# Tuning a nanobody against a PRC-barrel protein

Our target was a PRC-barrel domain containing protein from Halobacteria.

Target sequence: MATLTPDDEGKFLVDIEGEQLGIVTAVEDNTAWVDPEPGLGESVLAAFGWTEKGEDDYTVSGDAVDTVTGEEVRVHTDI

Starting nanobody, numbered sequentially along the chain: EVQLVESGGGLVQPGGSLTLSCAASGFTFSDYYMAWYRQAPGKKRELVAGVSRSGRTNYMDSVKGRFTISRDNAKNSVYLQMNSLRAEDTAVYYCAAIAPEPGRGLRKYWGQGTLVTVSS

A model of the two together, with the target as the first chain:
Amino acid sequence: MATLTPDDEGKFLVDIEGEQLGIVTAVEDNTAWVDPEPGLGESVLAAFGWTEKGEDDYTVSGDAVDTVTGEEVRVHTDI
Amino acid sequence: EVQLVESGGGLVQPGGSLTLSCAASGFTFSDYYMAWYRQAPGKKRELVAGVSRSGRTNYMDSVKGRFTISRDNAKNSVYLQMNSLRAEDTAVYYCAAIAPEPGRGLRKYWGQGTLVTVSS
């Protein structure tokens, strides 16, 4: 089980199929704040609880993390 | 007052080089993820390169090996060195500063943009 740390800031966030979801811009308390890819589909946004209308946090819990490499944080869509 | 001021854009021939600069003020620069985005005519804005608070860099695939992002926290500045420029690099380039604002998502500040035109 991987845990998010501040060392993961600047990595790409990807889904389990390797599709780029955004950039990890900050990590705090096992949570990544993500700047999402422009033009993500509605189903992708819904899977992570994100909205395009503005004030929602674009976060991913470390509990959703499958794998962390030197350049990527890979996450499951079902958490 | 937060300001991000880009400079260094211009007209350049294919194969040429430019260095973009972004001077920041009004916030604690070292606490922010810094990035360059671009928007070409008829295309969506896209991330070009970013540098984390600790200096970790990331690049879109089409610019790897040609572009280098760097930051100088002492000067509150971020730079984009662009080499081997191609026509498809033509765009308005925007500096961005990004940090979380708990309960409100990401706080993101934008510069006004600087135009880079690559044309023979």
């Amino acid at each position: 089980m991987a845990t998010l740390t501040p060392d993961d800031e600047g990595k790409f966030l990807v889904d389990i199929e390797g599709e780029q979801l955004g950039i990890v811009t900050a990590v705090e308390d096992n949570t990544a704040w993500v700047d999402p890819e422009p033009g993500l589909g509605e189903s992708v946004l819904a899977a992570f609880g994100w909205t395009e209308k503005g004030e929602d946090d674009y976060t991913v819990s470390g509990d959703a993390v499958d794998t962390v490499t030197g350049e990527e944080v890979r996450v499951h869509t079902d958490i | 007052e937060v300001q991000l001021v880009e400079s260094g854009g211009g007209l350049v021939q294919p194969g040429g080089s430019l260095t973009l600069s972004c001077a920041a003020s009004g916030f604690t620069f070292s606490d922010y993820y810094m990035a360059w985005y671009r928007q070409a005519p008829g295309k969506k804005r896209e991330l070009v390169a970013g540098v984390s608070r600790s200096g970790r860099t990331n690049y879109m695939d089409s610019v790897k090996g040609r572009f280098t992002i760097s930051r100088d926290n002492a000067k509150n500045s971020v730079y984009l060195q662009m080499n081997s420029l191609r026509a498809e690099d033509t765009a308005v380039y925007y500096c961005a500063a990004i940090a979380p604002e708990p309960g409100r998502g990401l706080r993101k500040y934008w510069g006004q943009g600087t135009l880079v035109t690559v044309s023979s």

Every structure and outcome here was computed, and none was confirmed by experiment.

## Trial 1: L106Y

We began in CDR3 with L106Y, at a leucine that lay against the target's W33 and D35. The mutation was predicted to be tolerated, without a gain, so the starting design remained the parent, our best so far. Tyrosine touched target Y58 instead, while binder I98 picked up target D35, apparently an even trade.

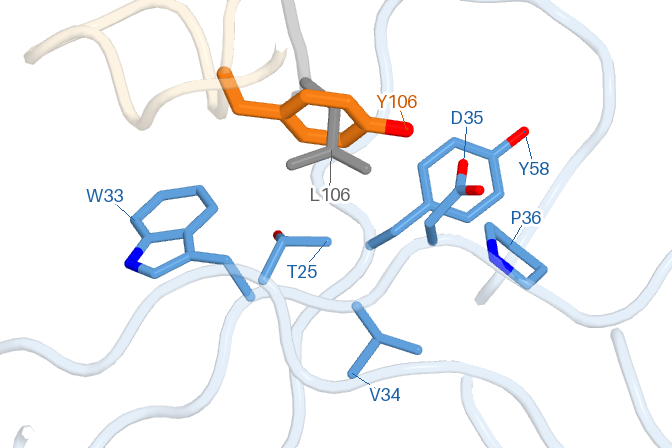
L106Y near target W33, D35 and Y58, with the old side chain gray, the new one orange and target residues blue. These views use one predicted model apiece and draw its polar contacts as dashes; a bond that most other predictions lack is treated as absent in the text.

## Trial 2: S52L and Y59V

Next came S52L and Y59V in CDR2, where serine rested on target E9 and tyrosine grazed target F12. Predicted affinity fell sharply, and the variant could not be placed reliably. Leucine may have been too bulky, but we could not separate the mutations.

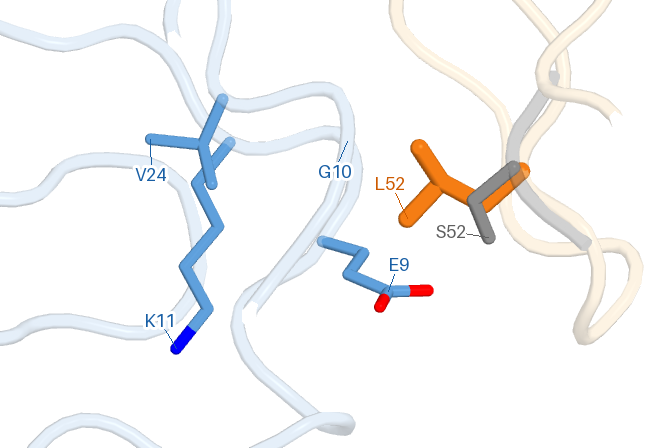
S52L overlaid on the parent's pose, beside target E9, G10 and K11.

## Trial 3: S52A and P100L

S52A changed that same serine beside target E9, while P100L replaced a CDR3 proline touching target A26 and W33. The pair ranked higher and became the parent. Alanine kept the serine's contact, and leucine kept the proline's while extending to target E28. That longer reach plausibly helped, although this trial alone could not assign credit.

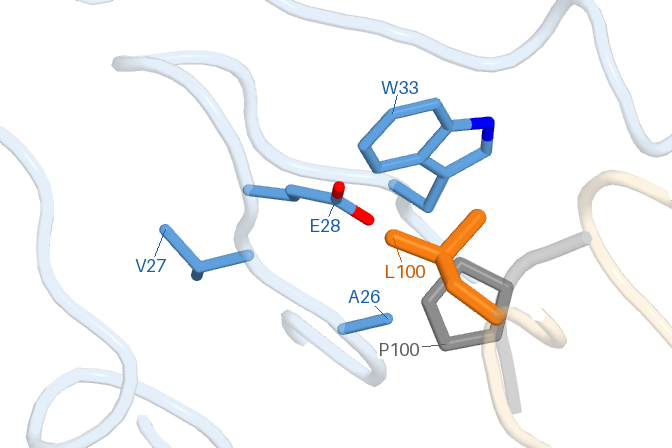
P100L beside target A26, E28 and W33, with the old binder overlaid on the new pose.

## Trial 4: Y33Q and R53N

Y33Q removed a CDR1 ring lying on target T25, and R53N removed a CDR2 arginine salt-bridged to target E9. Computed binding went far down. With no dependable pose, we could only suspect the lost ring, the lost charge or both.

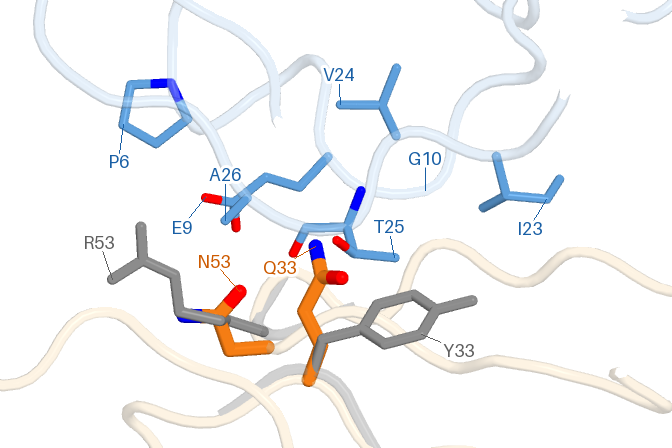
Y33Q and R53N overlaid on the parent's pose, near target E9, I23 and T25.

## Trial 5: L106Y

L106Y then returned, in a parent whose leucine touched target W33 and D56. This time predicted affinity rose, and the mutation was carried forward. Tyrosine hydrogen-bonded to target T25 and settled against A26, W33, E55 and D56. Why the difference? Perhaps replacing the binder's P100 had let CDR3 present the ring differently. The same mutation can have different value in different backgrounds.

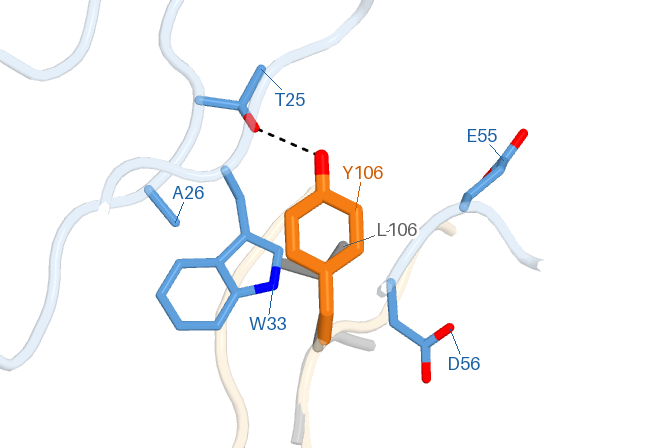
L106Y among target T25, A26, W33, E55 and D56.

## Trial 6: N58S

N58S shortened a CDR2 asparagine that hydrogen-bonded to the target's G10 backbone and leaned on its F12 and I23. The variant was expected to be a weaker binder. Serine preserved the hydrogen bond but no longer reached I23, and CDR3 lost touch with target E55. The bond alone was seemingly not enough.

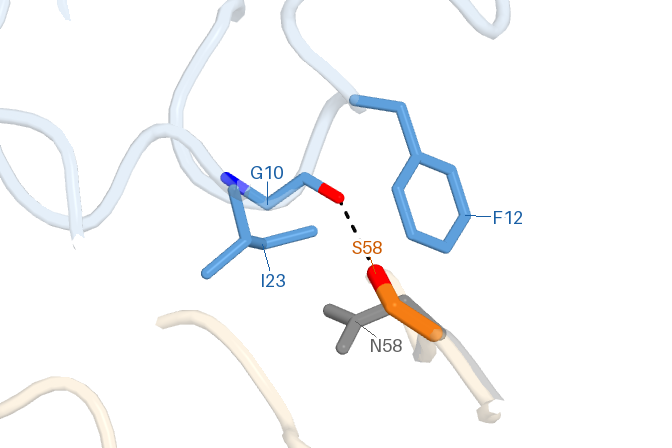
N58S beside target G10, F12 and I23.

## Trial 7: N58R

What about a longer side chain? N58R replaced the same asparagine against target G10, F12 and I23. It ranked far lower, and no trustworthy pose emerged. A long, charged residue may have fitted poorly where a compact amide had sat.

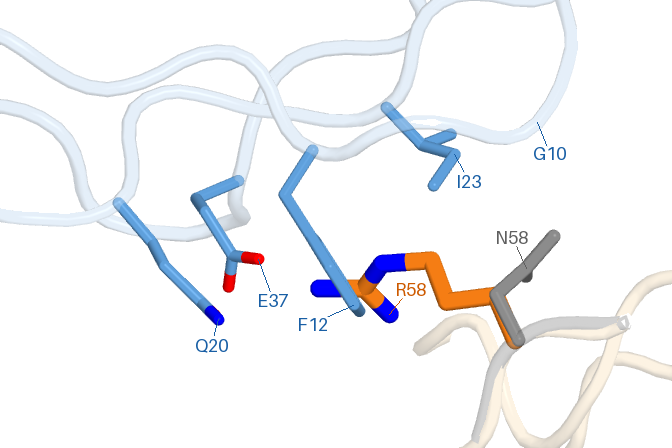
N58R overlaid on the parent's pose, near target G10, F12 and I23.

## Trial 8: Y33F

Y33F took only the hydroxyl from the CDR1 tyrosine on target T25. This was predicted to be advantageous and gave us a new parent. Phenylalanine touched target I23 as well as T25, suggesting that a wholly nonpolar ring sat more comfortably on this strand.

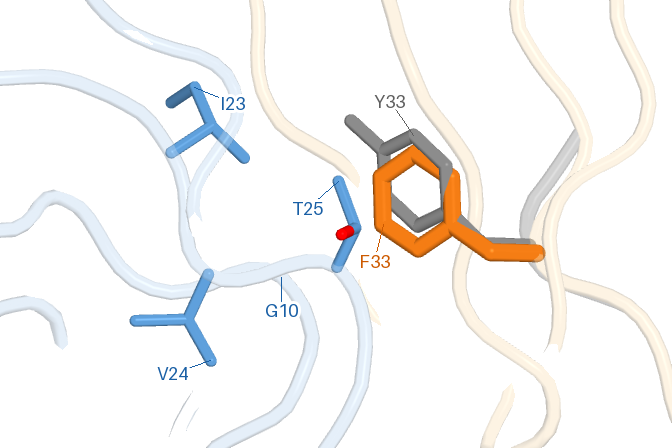
Y33F beside target I23, V24 and T25.

## Trial 9: L100P

L100P restored the original proline where leucine spanned target A26, E28 and W33. Computed binding went down steeply. The pose shifted, the E28 contact vanished, and binder Y106 moved its hydrogen bond from target T25 to D35. This isolated the leucine's value and supported the idea that position 100 helped seat the tyrosine.

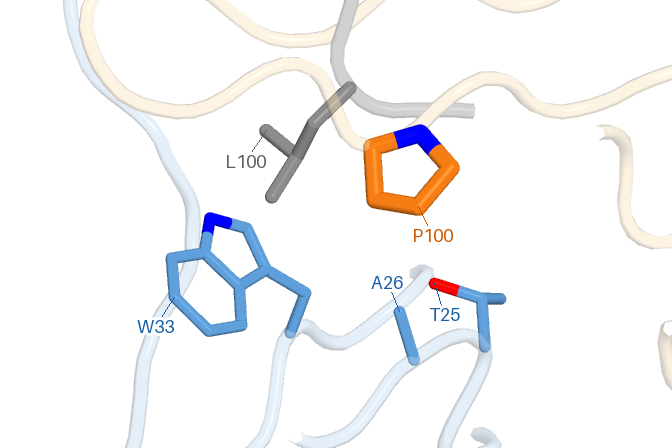
L100P near target T25, A26 and W33, with the old binder overlaid on the new pose.

## Trial 10: F33D and R56G

F33D replaced the ring on target I23 and T25. Alongside it, R56G removed a CDR2 arginine that hydrogen-bonded to the target backbone at D7, E9 and G70. The pair was predicted to be severely damaging and yielded no reliable pose. Either burying a charge or losing those bonds could have been responsible.

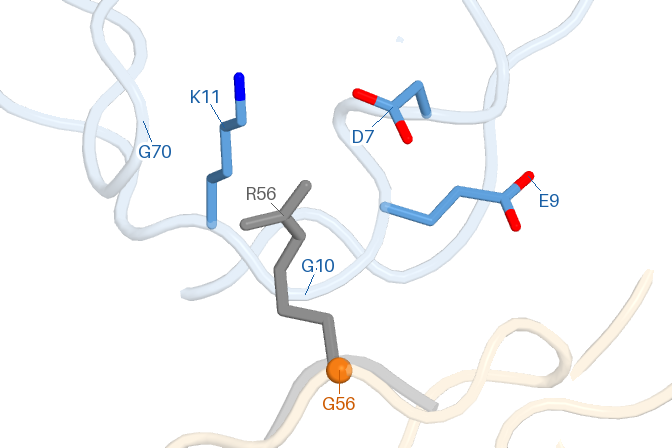
R56G overlaid on the parent's pose, near target D7, E9 and G70.

## Trial 11: Y106A

Y106A trimmed the tyrosine that bonded to target T25 and touched A26, W33, E55 and D56. Predicted affinity fell a long way. Alanine reached only target W33, presumably because a methyl group could neither span that surface nor offer a hydrogen bond.

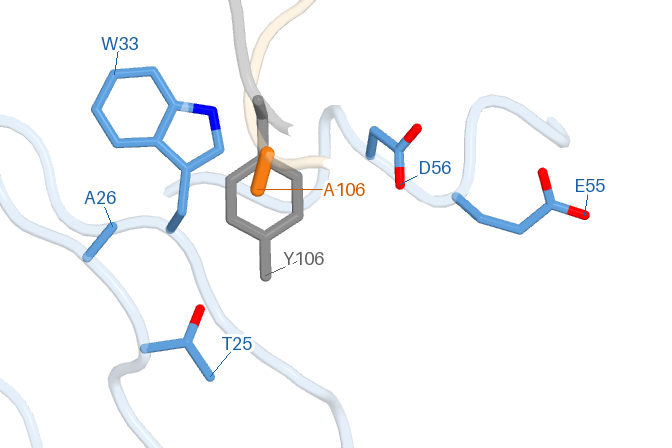
Y106A among target T25, A26, W33, E55 and D56.

## Trial 12: I98T

I98T put a smaller, polar residue where a CDR3 isoleucine met target T25. It ranked lower. Threonine still met T25, but binder N58 lost target I23 and binder Y106 lost target A26. Isoleucine may therefore have supported the surrounding fit.

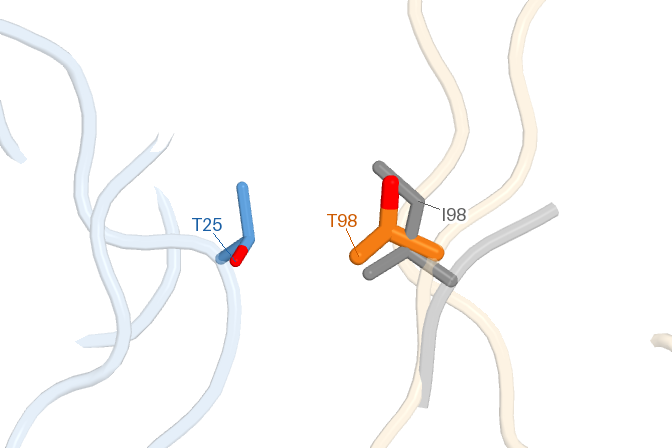
I98T beside target T25.

## Trial 13: F33S

Back in CDR1, F33S exchanged the ring covering target I23 and T25 for serine. Computed binding went down. Serine merely brushed target E9 and T25, so lost nonpolar packing was the likely cost.

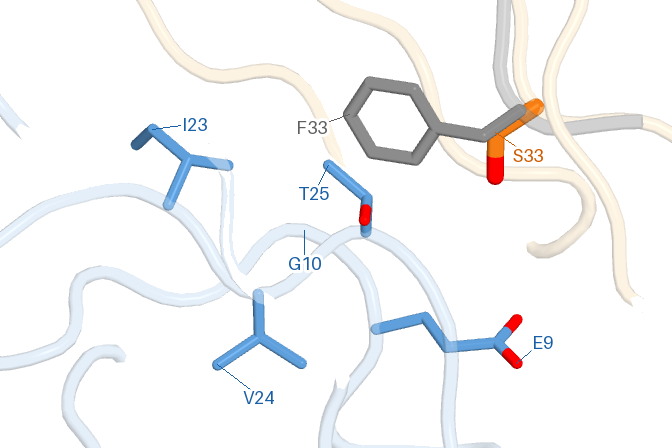
F33S near target E9, I23 and T25.

## Trial 14: R53S

R53S changed the arginine salt-bridged to target E9, this time alone. The result was expected to be a weaker binder. Serine still hydrogen-bonded to E9, which suggested that a neutral partner could not fully replace a positive charge beside this glutamate.

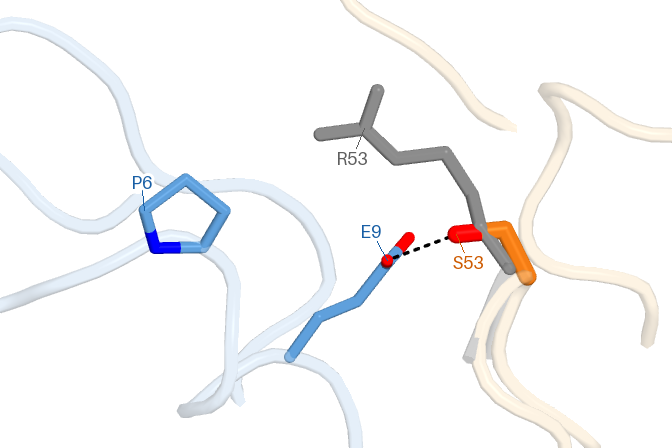
R53S beside target P6 and E9.

## Trial 15: Y106V

Y106V put a branched hydrophobic residue in place of the tyrosine bonded to target T25. It proved highly damaging in the prediction. Valine retained target W33, E55 and D56, but the hydrogen bond disappeared, and neither it nor binder L100 touched target A26. Tyrosine's reach and hydroxyl probably mattered beyond simple hydrophobicity.

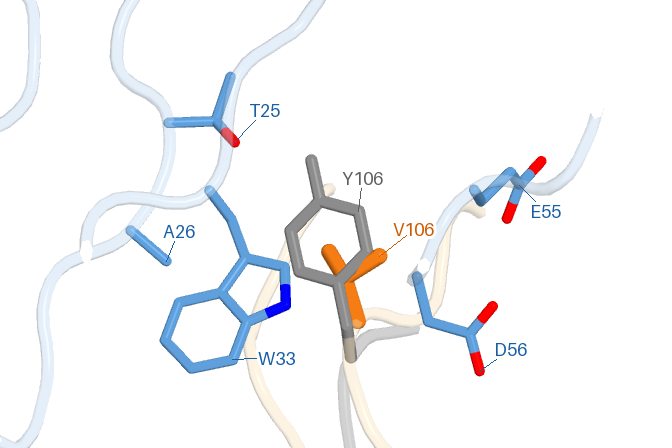
Y106V among target T25, A26, W33, E55 and D56.

## Trial 16: A52G

A52G deleted the CDR2 methyl group resting on target E9. Predicted affinity fell sharply. Glycine made no consistent target contact, and its flexibility may also have loosened the loop carrying the binder's R53 and R56.

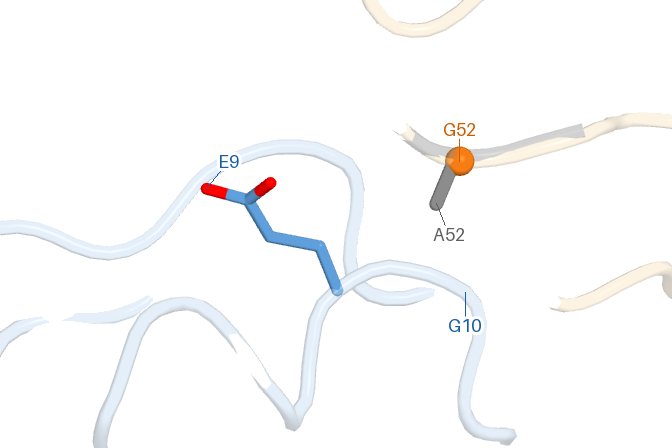
A52G beside target E9 and G10.

## Trial 17: I98Y

I98Y enlarged the isoleucine that sat on target T25. The variant ranked far below the parent. Tyrosine kept T25 and gained a hydrogen bond to target D35, yet binder L100 came away from target A26, E28 and W33. The ring apparently bought its new contact by displacing part of CDR3.

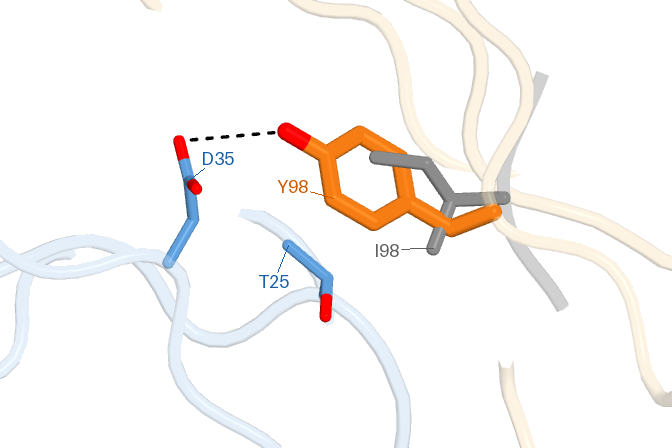
I98Y beside target T25 and D35.

## Trial 18: N58R and Y106G

N58R replaced the asparagine on target G10, F12 and I23, while Y106G removed the tyrosine bonded to target T25. Computed binding went far down. Arginine bonded to the target backbone at G10 and E71 but missed I23, and glycine only skimmed target W33 and D56. Given the earlier single mutations, both probably contributed.

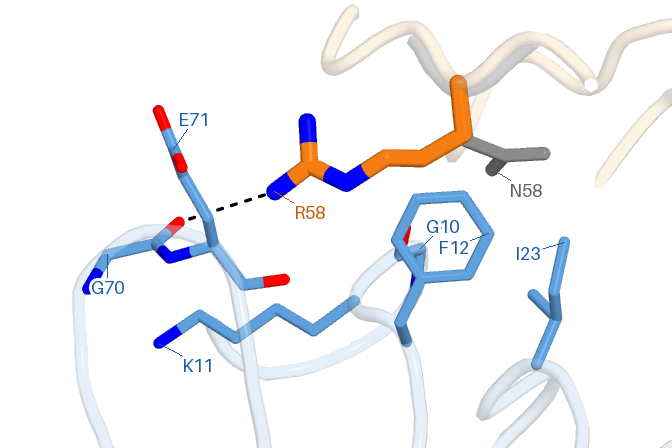
N58R among target G10, F12, I23 and E71.

## Trial 19: N58L and L100R

N58L replaced the amide bonded to target G10, and L100R replaced the leucine on target A26, E28 and W33. This was expected to be a much weaker binder. The new leucine kept target F12 and I23 but could not hydrogen-bond, while arginine gained a salt bridge to E28 and lost A26. Either loss might have outweighed the new charge pair.

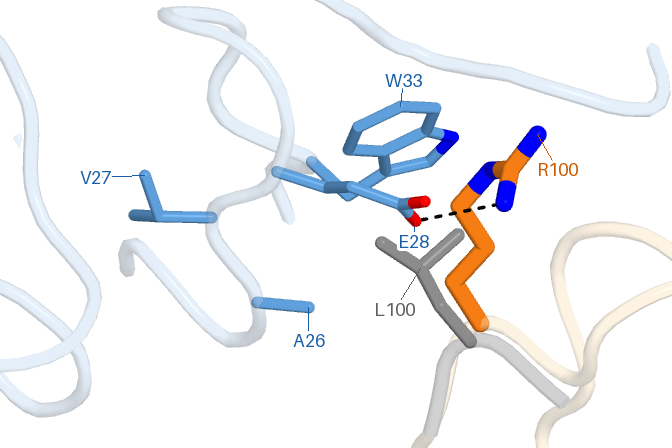
L100R beside target A26, E28 and W33.

## What this target wanted

Our best design came from trial 8 and carried Y33F, S52A, P100L and L106Y. It ranked far above the start, although its interface was predicted with only moderate confidence.

Final sequence: EVQLVESGGGLVQPGGSLTLSCAASGFTFSDYFMAWYRQAPGKKRELVAGVARSGRTNYMDSVKGRFTISRDNAKNSVYLQMNSLRAEDTAVYYCAAIALEPGRGYRKYWGQGTLVTVSS

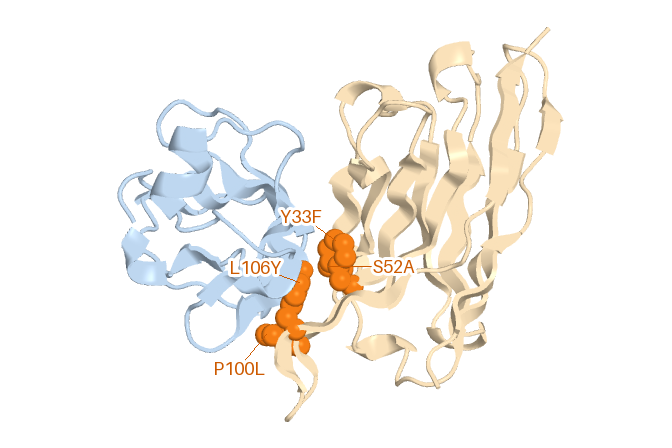
The final complex, with the target pale blue, the binder pale orange and the side chains from Y33F, S52A, P100L and L106Y as orange spheres.

Along the target's strands, the predictions favored well-fitted hydrophobic residues: binder F33 on target I23 and T25, binder I98 on target T25, and binder L100 across target A26, E28 and W33. They also favored binder Y106 bonded to target T25, an advantage that appeared only after S52A and P100L.

Around target E9 and G10, they favored a small alanine at binder position 52, a positive arginine at 53 and a compact, hydrogen-bonding asparagine at 58. Binder R56 held the target backbone, and binder Y37 and K108 engaged target D35, but none of these was tested alone.

The predictions argued against small residues at binder positions 33 and 106, glycine at 52, serine at 53, serine or arginine at 58, threonine or tyrosine at 98, and proline at 100. They also gave little reason to chase a new hydrogen bond or salt bridge at the expense of the existing fit.